Minibinder design against Secretion system C-terminal sorting domain-containing protein

The target was Secretion system C-terminal sorting domain-containing protein.

Target sequence: MAGVDWYLQDLIINGEHYPPPRNSEIQNVQARFYAISNGDSADAFITFVCNEIYGLLIYDEFNPVFSFTYQENTFITCTLQVNEDYEGLYFNFFYAPFGSIYNYSITTDTNGYKVLLLTSPTGDKAIYGDNILSSEDFYSSQFAIHPNPAKNELFLTAKNTTQNLKIKIFNIEGKQLSSKSITLQDQKAIDVSQLLNGIYFLNIEDENGNTIIKKFMKE

Starting binder sequence: MKLRMKLKVVYEEGDEIKTVEREYEFESDLRNVYTKVKSLLREFFRENPEFVNYDILEIIARLEYLDDGTWLPLGIQYYHKDSRIKFNVEDWI

Folding the sequences together gives this model.
Amino acid sequence: MAGVDWYLQDLIINGEHYPPPRNSEIQNVQARFYAISNGDSADAFITFVCNEIYGLLIYDEFNPVFSFTYQENTFITCTLQVNEDYEGLYFNFFYAPFGSIYNYSITTDTNGYKVLLLTSPTGDKAIYGDNILSSEDFYSSQFAIHPNPAKNELFLTAKNTTQNLKIKIFNIEGKQLSSKSITLQDQKAIDVSQLLNGIYFLNIEDENGNTIIKKFMKE
Amino acid sequence: MKLRMKLKVVYEEGDEIKTVEREYEFESDLRNVYTKVKSLLREFFRENPEFVNYDILEIIARLEYLDDGTWLPLGIQYYHKDSRIKFNVEDWI
Repeated sequence: MAGVDWYLQDLIINGEHYPPPRNSEIQNVQARFYAISNGDSADAFITFVCNEIYGLLIYDEFNPVFSFTYQENTFITCTLQVNEDYEGLYFNFFYAPFGSIYNYSITTDTNGYKVLLLTSPTGDKAIYGDNILSSEDFYSSQFAIHPNPAKNELFLTAKNTTQNLKIKIFNIEGKQLSSKSITLQDQKAIDVSQLLNGIYFLNIEDENGNTIIKKFMKE
Repeated sequence: MKLRMKLKVVYEEGDEIKTVEREYEFESDLRNVYTKVKSLLREFFRENPEFVNYDILEIIARLEYLDDGTWLPLGIQYYHKDSRIKFNVEDWI
């Protein structure tokens, strides 16, 4: 765990998924474990959104768990409300009585990148990758479009639960052709019948300001 | 759970160093403690907007929870004027 830049990919609170926002104020939510003492184990923790949490840790000798013995955080206001709201969810994940148990596991994904899973005392989860690109790939994979090529409708689906999204369509020259806010539960039909045949880009922005782009062909 | 926040603000008005202290008791579950604490900090500054005119030297909010009749520590919200992350009262009003 120590000496790795961990990039938050997802936060699961009470079974609901909250991927981190990306915007002008924050590019990534990061966490680090590091040694303060001359030991080989991490005994400190820092994570941040706009503010920082600094924690002192103890590790169990035999089980993949740690607990906080001390925790402090800064307090400023995020400029963007979406980041302020997300910081609330993320920082609450770390608020527990000192000595409470956090489980950790590290696995390797299909691309050879490491994945850190933290489980809080309340059973909530934080998932980190050791590569900034794996965080982008993970978020992009949460959405799919079909059919491609599309004739009259393009269906947007998500792997996760209900989300409020802003959907924009751009042509290959970067001109915005439409903008619509939707609520995605399982899938949502997007009317593309008025588009000329050709290549287009679907921009998907979630409530947290995260954006991805999906390329599709209209025929 | 039952919690309290013990707030101390050290500030400079002219050449004098002054301190204000407040205590807030509240109930919350673990998933909402941080958010509730930030809400109480906003309430303090909104009720005391004159702090925009002061040089704040230090802010300490000590968090505790009640366990079986005893208050135990939970965490600290901290600001010092020399901190890397800058505090601005106007953002809290």

All structures and binding effects here were computed, and would need confirming by experiment.

Candidate 1. The R84K form of the binder was predicted to grip the target about as tightly as the starting design, which remained the baseline. In this loop, arginine had formed a salt bridge with target E52, whereas lysine found no lasting partner. The bridge apparently contributed little.

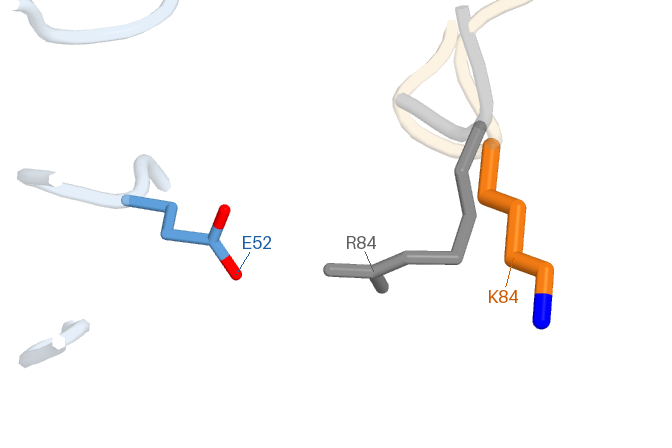
R84K beside target E52, with the old side chain in gray, the new one in orange and the target in blue. Each close-up shows one of several predicted models, with close polar atoms joined by dashes; a bond that most other predictions lack is treated as absent in the text.

Candidate 2. Y78F, in the fourth strand, left a weaker predicted binder and was dropped. Tyrosine had paired backbone to backbone with target N73; phenylalanine only rested against it, and some polar contacts elsewhere disappeared. The lost pairing may have mattered, though why removing a hydroxyl disturbed it was unclear.

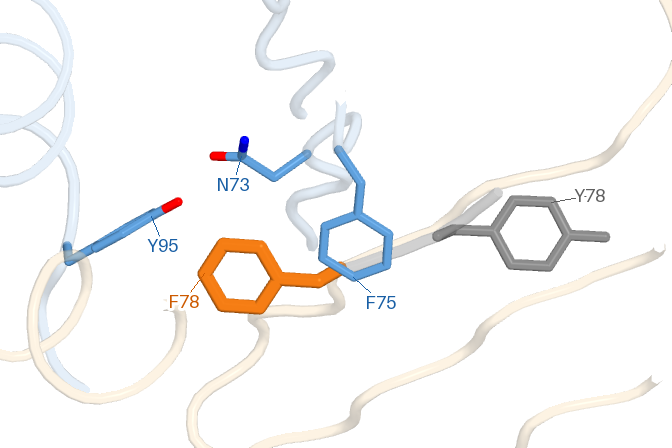
Y78F with target N73, F75 and Y95.

Candidate 3. With E13D and I85Y together, predicted engagement with the target intensified, and this became the baseline. Position 13, in the first strand, had no stable target contact before or after. In its loop, Y85 kept isoleucine's packing against target T74 and I76, adding packing and a hydrogen bond with target E52. Neither change was tested alone, so neither could take the credit.

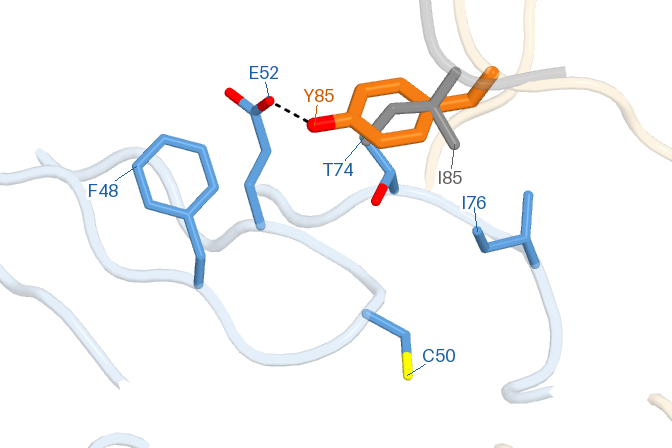
I85Y with target E52, T74 and I76.

Candidate 4. For Y34E, in the first helix, binding was expected to be far weaker than the baseline's. Tyrosine had lain against target E87, G88, F91, N92 and Y95 and hydrogen-bonded to E87. Glutamate kept part of that packing but brought a negative charge near target E87. Repulsion and loss of the ring probably both hurt.

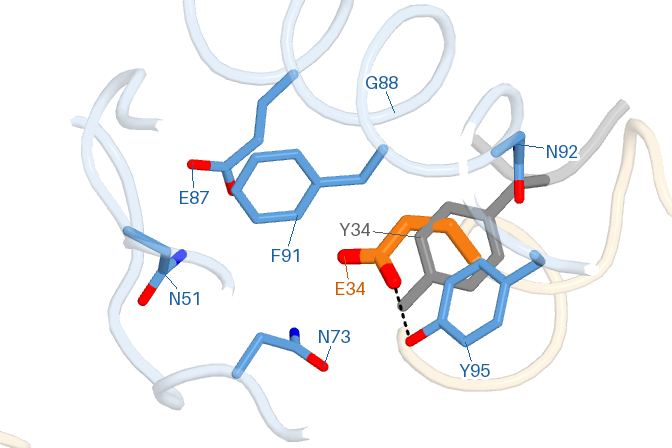
Y34E with target E87, G88, F91, N92 and Y95.

Candidate 5. For K38E, in the same helix, the model expected binding to fall sharply. Lysine had made salt bridges with target E84 and E87 and a hydrogen bond to the backbone of target I76. Glutamate lost these and faced both acids with a like charge, presumably turning attraction into repulsion.

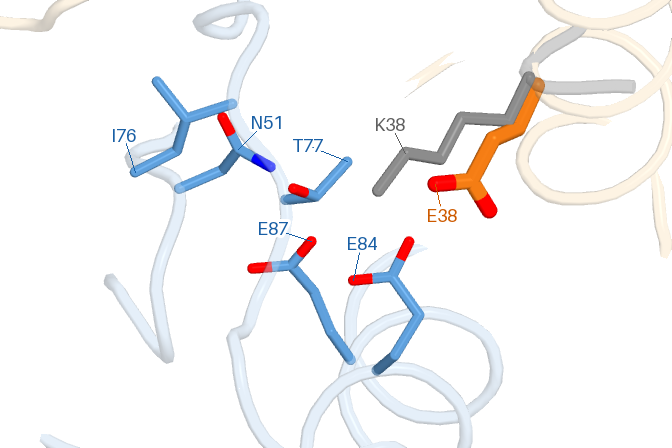
K38E with target I76, E84 and E87.

Candidate 6. The K86M form was predicted to hold the target about as tightly, and the baseline stood. Lysine and methionine alike only grazed target I76 from this loop, so removing the charge probably had little to disturb.

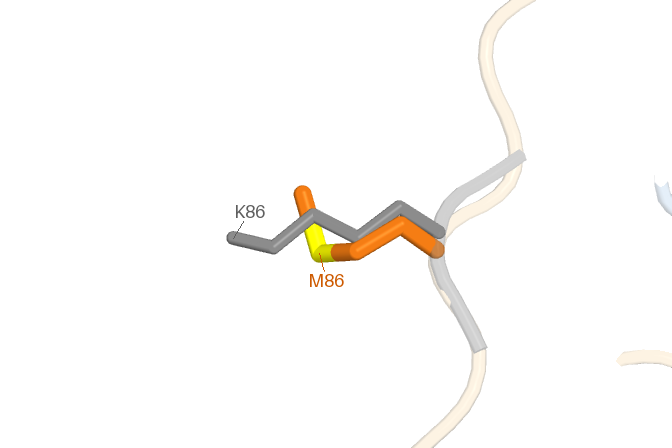
K86M, with no target residue near enough to draw.

Candidate 7. The loop change D91T made for a weaker binder in the model and was not kept. Aspartate had hardly reached target T77, while threonine packed against it and hydrogen-bonded to it. These added contacts did not explain the decline.

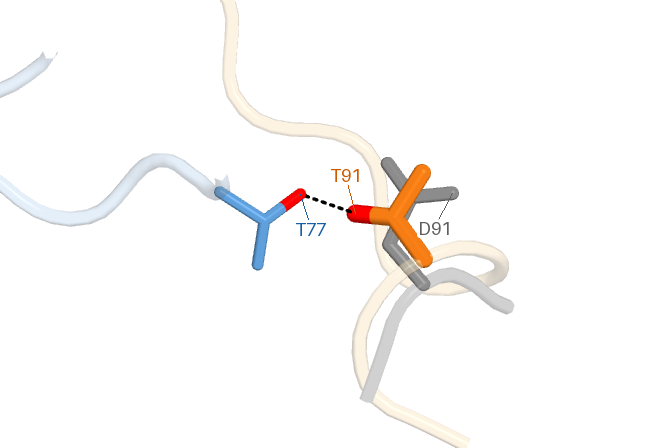
D91T with target T77.

Candidate 8. The W92F variant's modelled engagement strengthened, making it the baseline. In this loop, tryptophan had touched target F75, I76 and T77, whereas phenylalanine touched only F75. Meanwhile binder Y34, K38 and R42 gained contacts with target N73, F75 and T77, respectively. A smaller, wholly nonpolar ring may have let the first helix settle better.

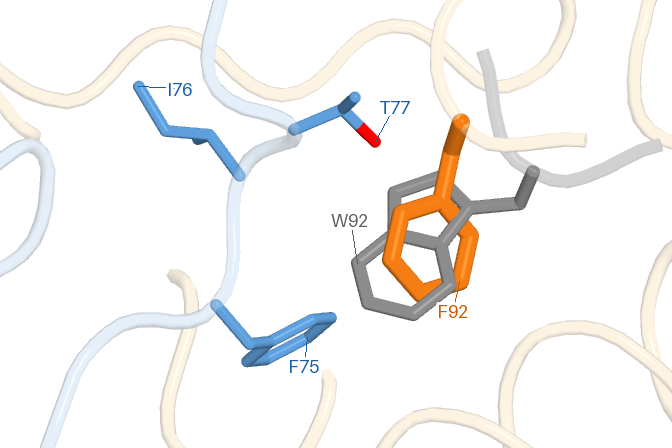
W92F with target F75, I76 and T77.

Candidate 9. For F92H, expected binding was far below the baseline's. Histidine still met target F75, but binder I59 lost its packing there, as did binder Y34 against target N73 and binder L74 against target Y95. A polar ring probably suited the hydrophobic surroundings of target F75 poorly.

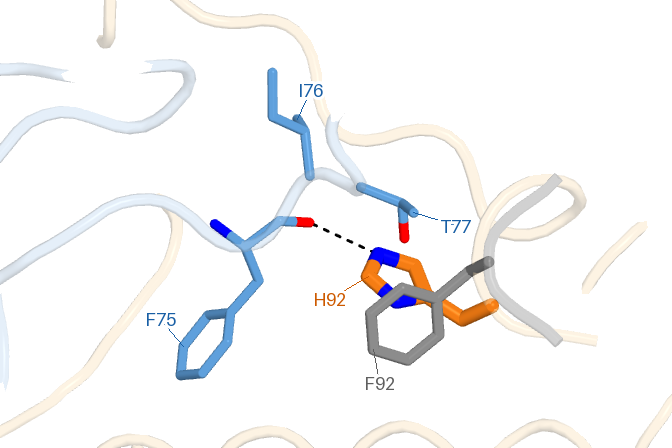
F92H with target F75, I76 and T77.

Candidate 10. For I76V, in the binder's fourth strand, the model expected binding to hold, and isoleucine stayed. Valine preserved both the packing against target Y70 and E72 and the backbone pairing with target Q71 and N73. Both side chains are hydrophobic and beta-branched, a shape that favors strands.

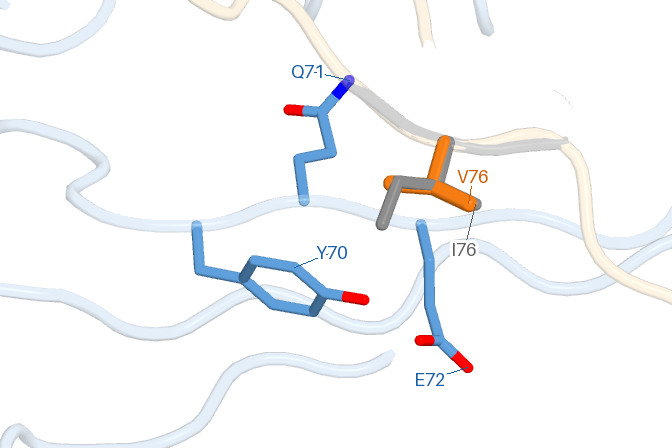
Binder I76V with target Y70, Q71 and E72.

Candidate 11. The I76A form of the binder was predicted to grip far less tightly. Alanine merely brushed target Q71, N73 and Y95, losing both the packing and the backbone pairing. A methyl group seemed too small to hold the strand against the target.

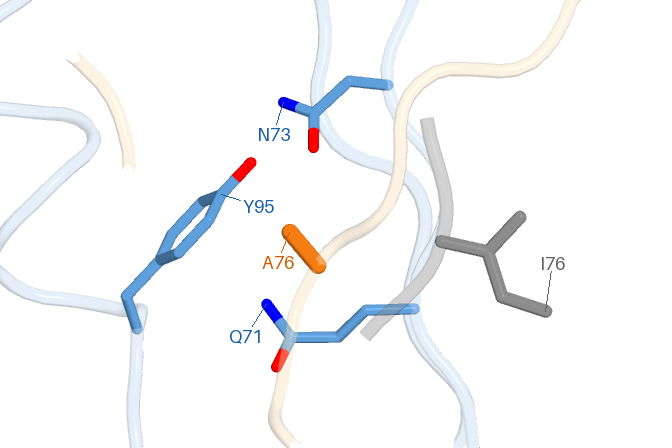
Binder I76A with target Q71, N73 and Y95, the old binder overlaid on the new pose.

Candidate 12. I76E left a much weaker predicted binder. Glutamate only skimmed target Q71 and F98, and isoleucine's packing and backbone bonds were gone. Binder P73 and L74 also lost packing. A charged side chain was probably a poor fit for a spot beside target Y70 and the acidic E72.

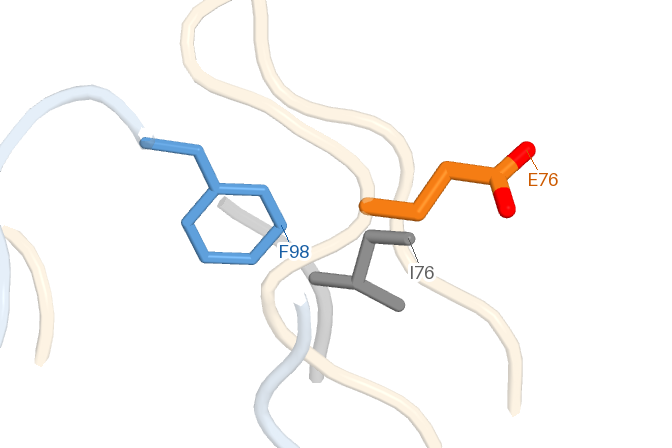
Binder I76E with target F98, the old binder overlaid on the new pose.

Candidate 13. With Q77F, in the fourth strand, computed engagement grew stronger, and the change entered the baseline. Glutamine had hydrogen-bonded to target N73 and Y95 and touched target F75. Phenylalanine gave up those bonds and lay against target N73 and F75, suggesting that nonpolar packing was worth more here.

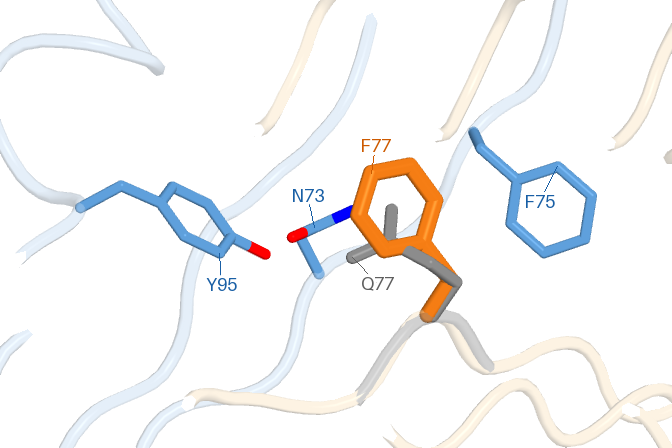
Q77F with target N73, F75 and Y95.

Candidate 14. For the loop change F87G, binding was expected to be weaker than the baseline's. Phenylalanine had leaned on target F75, while glycine made only glancing contact with target I76. Removing the ring probably reduced hydrophobic burial and may have loosened the loop.

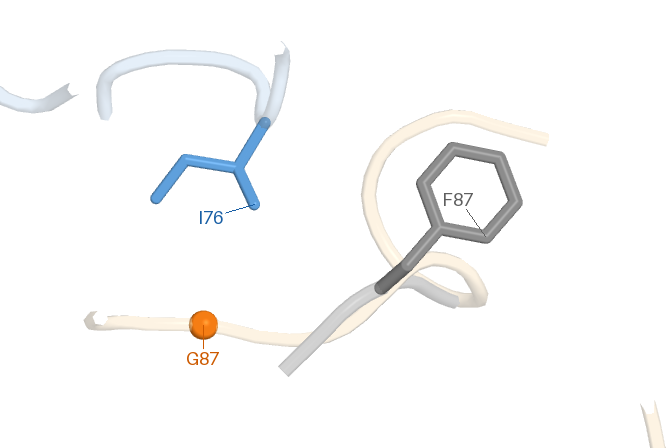
F87G with target I76, the old binder overlaid on the new pose.

Candidate 15. For Y85L, the model expected binding to stay level, so tyrosine was retained. Leucine kept the loop's packing against target N51, T74 and I76 but lost the hydrogen bond and packing with target E52. Contact with that glutamate again appeared dispensable.

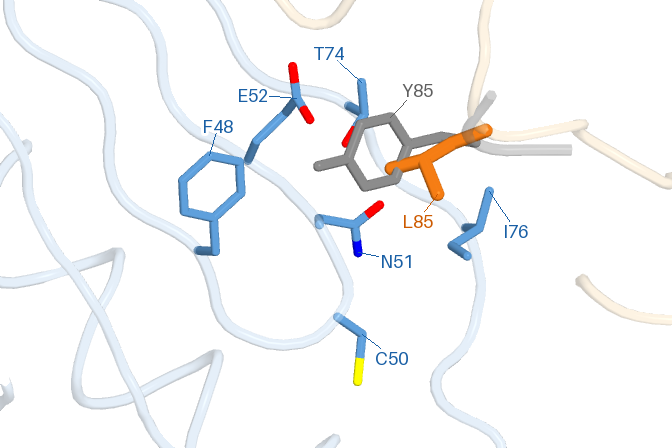
Y85L with target N51, E52, T74 and I76.

Candidate 16. The binder's I76V form, retried now that F77 was its neighbor, was predicted to grip about as tightly and was not adopted. Valine again matched isoleucine's contacts with target Y70 through N73, so the extra carbon seemed unnecessary.

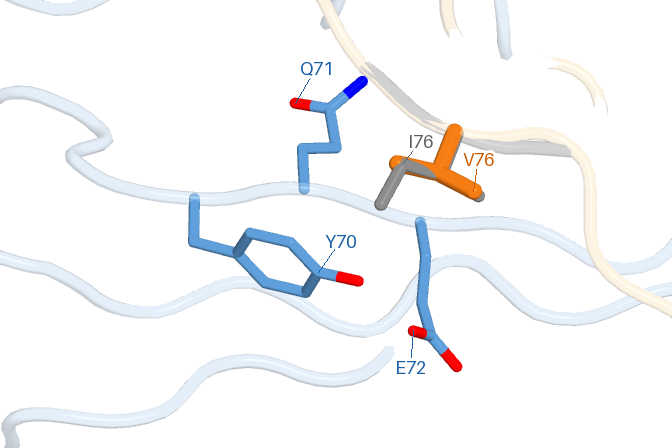
Binder I76V with target Y70, Q71 and E72.

Candidate 17. Y78W with R84K left a roughly equal binder in the model, and neither was kept. Tryptophan preserved the strand's backbone pairing with target N73, adding a hydrogen bond to target E72 and packing along E72 to T74. Lysine lost the loop's salt bridge to target E52. The effects may have been small or may have cancelled.

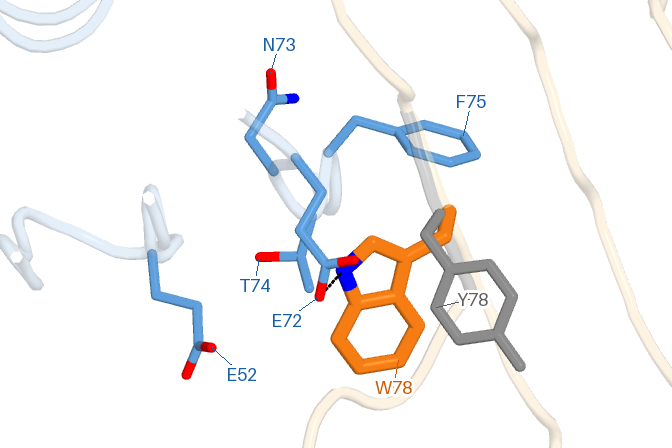
Y78W with target E72, N73 and T74.

Candidate 18. With I59M and L74Y, in the third and fourth strands, predicted engagement remained steady, and the baseline stood. Methionine met target F75 as isoleucine had. Tyrosine kept leucine's packing against target Y95, A96 and P97 and added a hydrogen bond to the Y95 backbone. Binder L63 and P73 lost contact with target Y95 and F98, respectively, perhaps offsetting any gain.

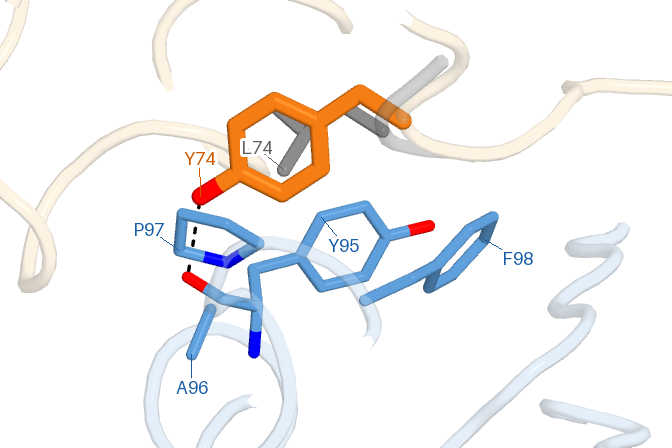
L74Y with target Y95, A96, P97 and F98.

The best design was candidate 13, which carried E13D, Q77F, I85Y and W92F. It was predicted to bind far better than the starting design, with a confidently modelled interface.

Final binder sequence: MKLRMKLKVVYEDGDEIKTVEREYEFESDLRNVYTKVKSLLREFFRENPEFVNYDILEIIARLEYLDDGTWLPLGIFYYHKDSRYKFNVEDFI

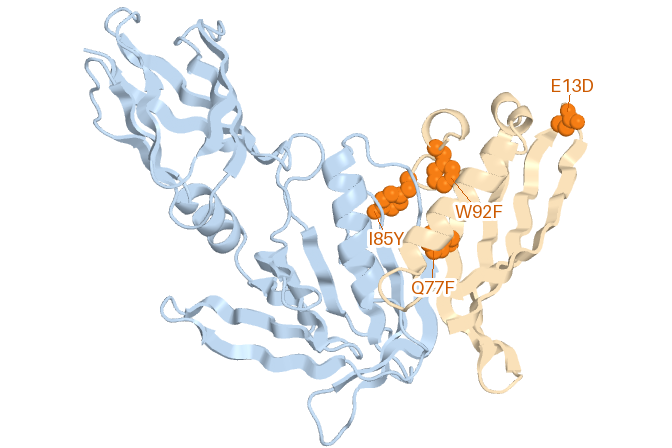
The final complex, with the target in pale blue, the binder in pale orange and side chains that differ from the start as orange spheres.

The predictions favored a binder with three features. The first was a helix presenting the aromatic Y34 to the target surface from E87 to Y95, and the positive K38 to target E84 and E87. The second was a strand paired with target Q71 and N73, supported by isoleucine or valine at binder position 76 and by tyrosine, or possibly tryptophan, at 78. The third was a nonpolar cluster around target F75, with phenylalanine the best residue tried at binder positions 77, 87 and 92.

Binder positions 84, 85 and 86 tolerated the substitutions tried, and extra hydrogen bonds did not reliably improve predicted binding. The predictions argued against glutamate at binder positions 34, 38 and 76, very small residues at 76 and 87, phenylalanine at 78, threonine at 91 and histidine at 92.